Designing a minibinder against a Streptomycetaceae anti-sigma factor antagonist

The target is an anti-sigma factor antagonist from Streptomycetaceae, possibly a single domain of it: MNLDDLPPDDVDHTSFSARPCVVRTALEADLGGVVSVHGDMDMTAAPAFRQAVDRLVDEGARSLRIDLSGVPFIDSSGLGSLVYGYRRLRDRDGNIVVCGVGPQPARVLRITHLDRILSVEPAGVLRNR

The starting minibinder is: SEKEEKIKESYEDQMDLLREHGLSPKEYLESFLKYLENIPNKNENIKLQIKVGKELLEEVEKE

Backbone model:
Amino acid sequence: MNLDDLPPDDVDHTSFSARPCVVRTALEADLGGVVSVHGDMDMTAAPAFRQAVDRLVDEGARSLRIDLSGVPFIDSSGLGSLVYGYRRLRDRDGNIVVCGVGPQPARVLRITHLDRILSVEPAGVLRNR
Amino acid sequence: SEKEEKIKESYEDQMDLLREHGLSPKEYLESFLKYLENIPNKNENIKLQIKVGKELLEEVEKE
């Protein structure tokens, strides 16, 4: 592999691709699942996110909490990943809640109106769990 | 290209969901494109998002 033929892996702006795409937590006794995402939620993150959702649903999750507190940027591919999770849970009479939404993802969810379909927690709301 | 097709599929999935809930895909595309156009440093992914979004907006406006 020639280093001259590859762009650097370093981030030139605020976009992060060096961090793990998804970190998930244990499935709780009430069948609540948690998916935590770190880094840009874009085309490169979609496979890992969908795999995390699929595993939780296959393990019996009836609801998911999608924690975006580690996500500084989301694009149409990332929104598509959220829609995927929404449909997976809806098909099983469940739902998702999106939380930890920073300034950019909050704005994108609002301007796309997906915040009217997806349950999005307002910024600054603390979960007692 | 394959990247463009994946971006298109993602837009279409979101547009379909919006339609299911009585929301406007046209307004979505217009608002999102305006947002993307105002990003000061556009990488290749953002440029592709704009290109595909504009093509879809043209299709929606002809309907």

All structures and effects on binding described here are computed predictions, not laboratory measurements.

The first candidate carries Lys3→Met/Gln14→Ile/Lys62→Asn, and predicted affinity increases greatly. In the binder's first helix, Ile14 gives up glutamine's hydrogen bond to the backbone of target Ser76 and rests against target Ser76, Leu79 and Gly80. Met3 keeps lysine's contact with target Met43 and adds target Phe16, while position 62 makes no lasting contact. Nonpolar side chains plausibly suit these largely greasy patches, though no mutation can take sole credit. This becomes the running best.

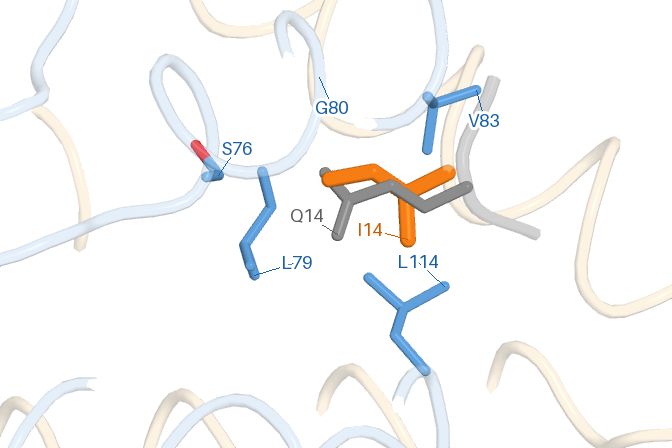
Gln14→Ile, with the old side chain in gray, the new one in orange, and target Ser76, Leu79, Gly80 and Leu114 in blue. These views use one predicted model apiece and draw its polar contacts as dashes; the text goes by what most predictions agree on, which may be fewer bonds.

With His21→Leu/Ile46→Met/Leu48→Ile, the predicted effect is strongly negative. Binder position 21 still meets target Ile117, position 46 still meets target Phe73, and position 48 loses only a faint touch on target Phe16. These small differences do not explain the drop.

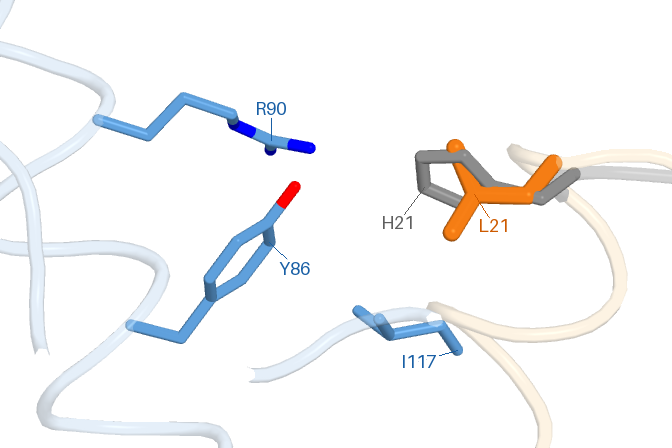
His21→Leu beside target Tyr86, Arg90 and Ile117.

Ile39→Met leaves predicted affinity about the same. From a binder loop, methionine settles against target Phe73, which isoleucine only grazes. The added contact brings no clear benefit, so Ile39 stays.

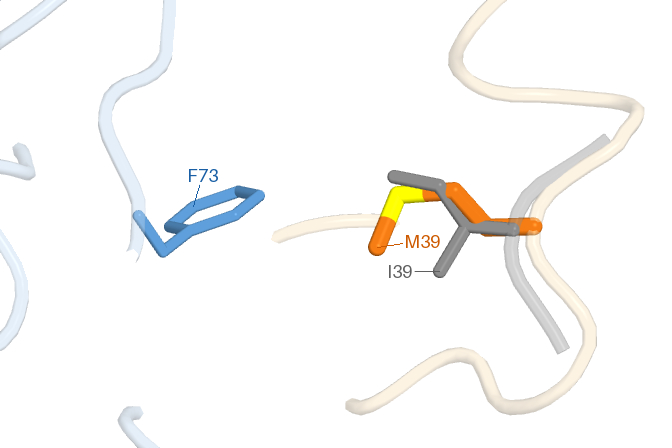
Ile39→Met next to target Phe73.

The next candidate is Asn45→Arg, and predicted affinity decreases. Asn45, in the binder's third helix, lies against target Phe16 and hydrogen bonds to target Asp75. Arginine loses that bond but reaches target Phe73 and forms salt bridges with target Asp40 and Asp42. The new charge pairs apparently cannot replace a short, well-placed amide.

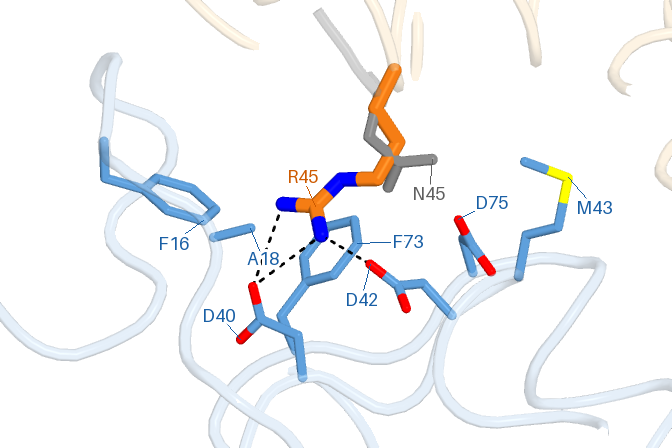
Asn45→Arg among target Phe16, Asp40, Asp42, Phe73 and Asp75.

For Glu20→Asp/Tyr28→Ala/Asn43→His, the predicted effect is roughly neutral. The binder's shorter Asp20 keeps a salt bridge to target Arg87 but loses the one to target Arg90. Its His43 leans on target Phe16 instead of hydrogen bonding to that residue's backbone. Binder Ala28 still touches target Thr112, suggesting that the tyrosine ring is dispensable. None of these mutations is kept.

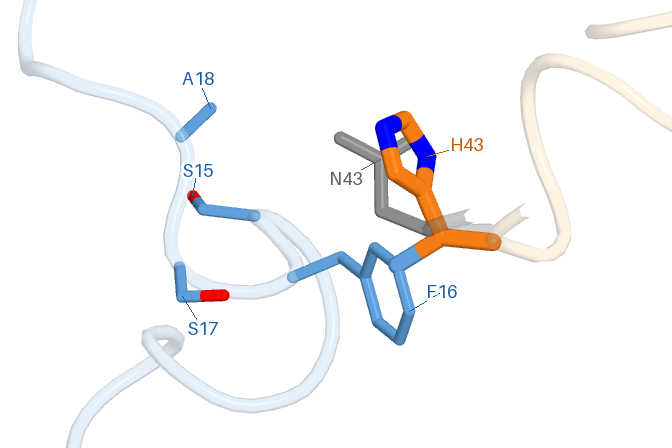
Asn43→His alongside target Ser15, Phe16, Ser17 and Ala18.

Ser10→Gln/Asp16→Gln/Gln49→His decreases predicted affinity sharply. In the running best, Gln49 of the third helix hydrogen bonds to target Asp75, Ser76 and Ser77, including the Ser76 backbone. Histidine retains only a bond to the Ser76 side chain. Binder Gln10 gains contact with target Ser77, and position 16 stays peripheral, so the thinner polar network is a likely cause.

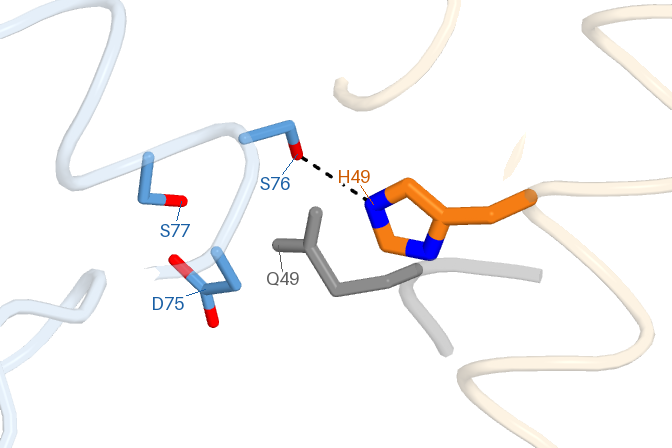
Gln49→His facing target Asp75, Ser76 and Ser77.

Tyr11→Asn/Asn45→Ile/Gln49→Arg has a strongly negative predicted effect. Binder Arg49 forms a salt bridge with target Asp75, but the hydrogen bonds made by Asn45 and Gln49 disappear. Binder Asn11 also scarcely reaches target Ser76, where tyrosine sits. Again, charge pairing seems a poor substitute for the original amides.

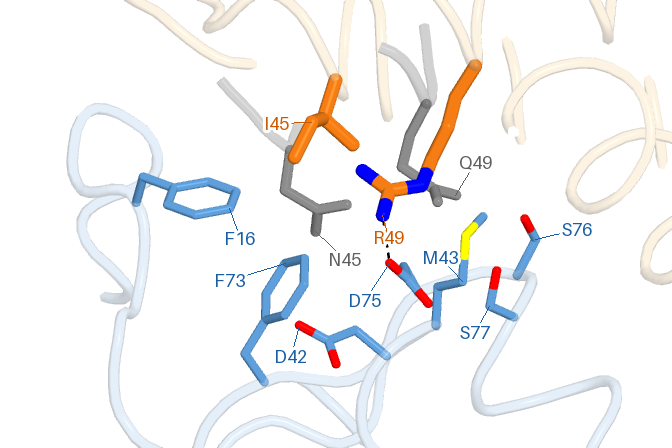
Gln49→Arg and Asn45→Ile near target Phe16, Asp75, Ser76 and Ser77.

When the candidate is Tyr11→Asp/Asp16→Glu/Ser31→Trp, predicted affinity decreases. In the binder's second helix, Trp31 keeps the contact with target Ile111 and adds target Leu3, while position 16 still only skims target Arg87. Binder Asp11 largely loses touch with target Ser76, which may outweigh anything the tryptophan adds.

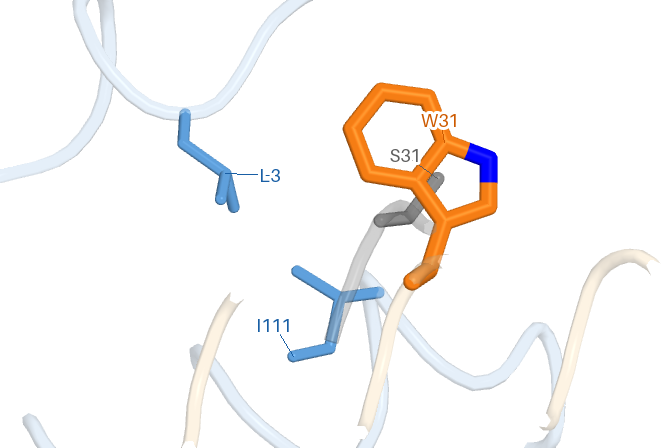
Ser31→Trp with target Leu3 and Ile111.

The predicted effect of Ser10→Arg/His21→Tyr/Tyr35→Asp is negative. Binder Tyr21 gains hydrogen bonds to target Tyr86 and Arg90, and binder Asp35 gains a salt bridge to target Arg107. However, position 35 loses target Val108, and binder Arg10 sits close to target Arg50. Repulsion between like charges and lost nonpolar contact could both contribute.

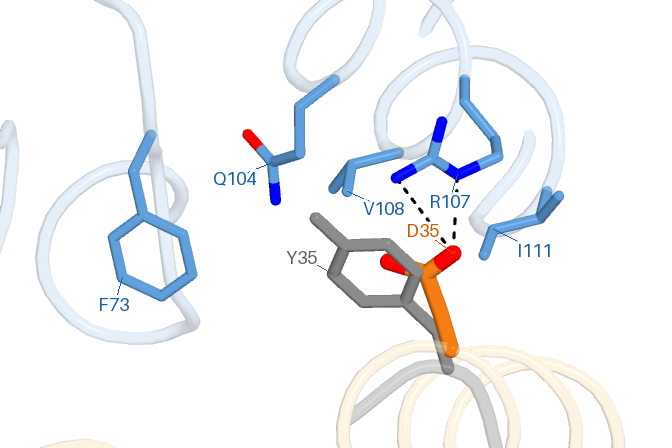
Tyr35→Asp beside target Gln104, Arg107, Val108 and Ile111.

With Gln49→Gly alone, predicted affinity decreases greatly. Lacking a side chain, position 49 loses its hold on target Asp75, Ser76 and Ser77, and binder Asn45 also loses its bond to target Asp75. This isolates Gln49 as important and suggests that it helps keep neighboring contacts in place.

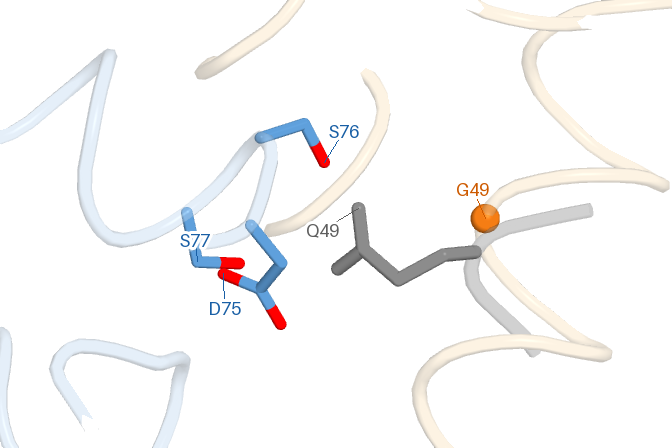
Gln49→Gly opposite target Asp75, Ser76 and Ser77.

Next comes Ser10→Thr/Glu44→His/Asn45→Lys, whose predicted effect is strongly negative. Binder positions 44 and 45 both let go of target Phe16, and the hydrogen bond from position 45 to target Asp75 vanishes. Binder Thr10 remains as marginal as serine, so the third-helix mutations look the likelier cause.

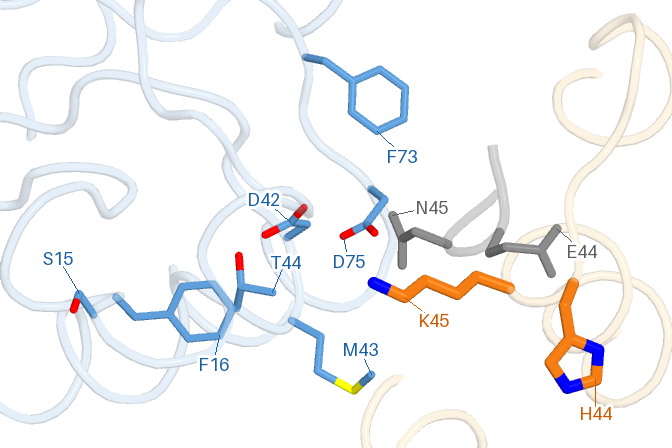
Asn45→Lys and Glu44→His near target Phe16, Met43, Thr44 and Asp75.

Met3→Lys/Ser10→Ala/Asn45→Ser decreases predicted affinity. Binder Lys3 still lies against target Phe16 and Met43, and position 10 remains at the fringe. The clearest change is at binder Ser45, which only brushes target Phe16 and Asp75, probably being too short to make asparagine's hydrogen bond.

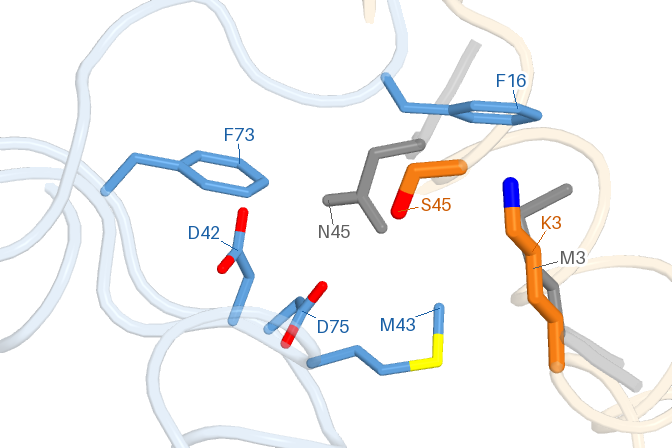
Met3→Lys and Asn45→Ser with target Phe16, Met43 and Asp75.

On its own, Asn45→Ser has a strongly negative predicted effect. It loses the bond to target Asp75 and the contact with target Phe16, while binder Phe32 parts from target Val108. Asparagine evidently matters in this background, though the contacts do not clearly explain why the preceding triple mutant suffers less.

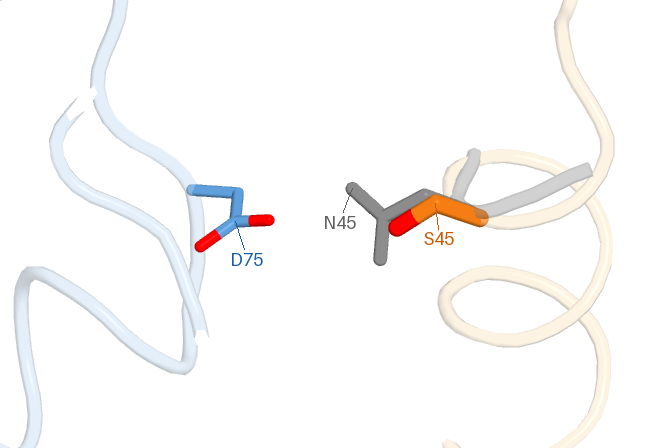
Asn45→Ser near target Asp75, with the old binder laid onto the new pose.

With Tyr28→Met, predicted affinity increases. This second-helix position touches target Thr112 before and after. Elsewhere, binder Ile14, Leu18 and Phe32 gain contacts with target Leu114, His113 and Thr112, respectively, while binder Ile14 leaves target Gly80 and binder Gln49 loses its bond to target Ser77. Flexible methionine may let the helices settle more comfortably, although each gained contact also appears in candidates that do not improve. Met28 joins the running best.

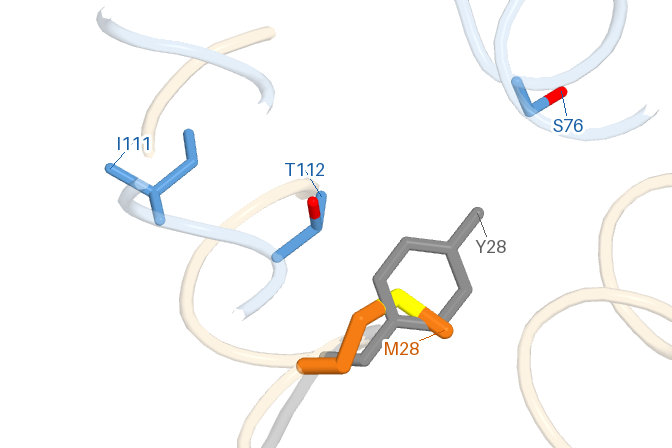
Tyr28→Met beside target Ser76, Ile111 and Thr112.

On that background, Met3→Lys/Tyr11→Phe/Asn45→Ser leaves predicted affinity essentially unchanged. Binder Phe11 preserves the contact with target Ser76, but binder Lys3 loses target Phe16, and Ser45 again fails to bond with target Asp75. The binder's Phe11 or Met28 might offset the serine's cost, but the contacts do not show how. The running best stays as it is.

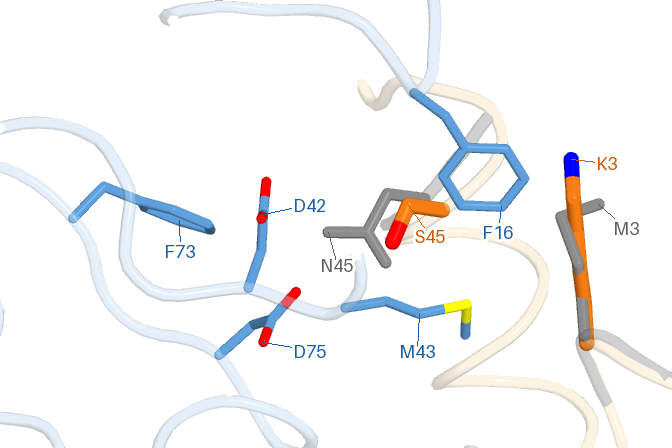
Asn45→Ser and Met3→Lys among target Phe16, Met43 and Asp75.

For Tyr11→Leu/Glu20→Met/Phe32→Arg, the predicted effect is strongly negative. Binder Phe32 spans target Asp75, Ser76, Val108 and Thr112, whereas arginine only grazes target Ser76 and Ile111. Binder Met20 forfeits the salt bridges to target Arg87 and Arg90, although binder Asp13 picks up Arg87. Position 11 still meets target Ser76, so the losses at 32 and 20 are the more probable causes.

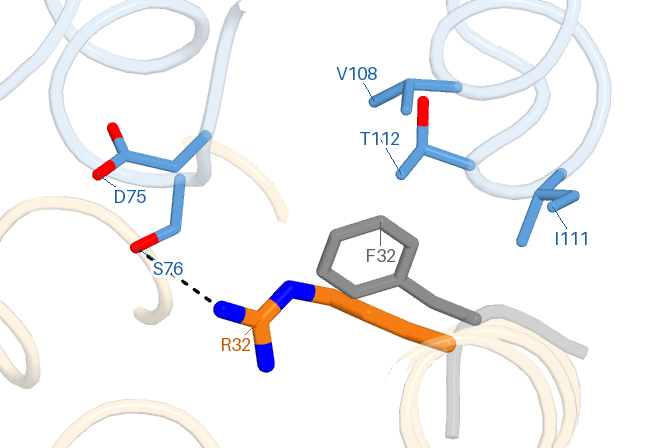
Phe32→Arg near target Asp75, Ser76, Val108, Ile111 and Thr112.

The best design overall carries Lys3→Met/Gln14→Ile/Tyr28→Met/Lys62→Asn. Its predicted affinity is far above that of the start, and its interface is modelled with confidence.

Its sequence is: SEMEEKIKESYEDIMDLLREHGLSPKEMLESFLKYLENIPNKNENIKLQIKVGKELLEEVENE

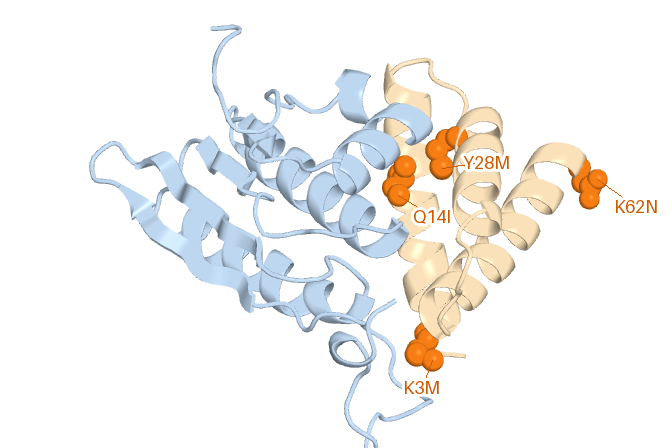
The final complex, with the target in pale blue, the binder in pale orange and the side chains that differ from the start as orange spheres.

The predictions favor a binder that meets target Asp75 and Ser76 with neutral amides. Glutamine at binder position 49 has the clearest support, and asparagine is the safest choice at 45, although one combination tolerates serine. Around this polar center, they favor nonpolar side chains: Met3 against target Phe16 and Met43, Ile14 against target Leu79 and Leu114, and Met28 and Phe32 against target Thr112. Of these, only Met28 is tested alone. Combined mutations also suggest keeping aromatic rings at binder positions 11 and 35, and an acidic residue at 20 facing target Arg87.

The predictions argue against trading the amides at binder positions 45 and 49 for long, positive side chains, even when salt bridges form. More tentatively, they disfavor small polar residues at 11, a charge in place of the ring at 32 or 35, and a positive charge near target Arg50.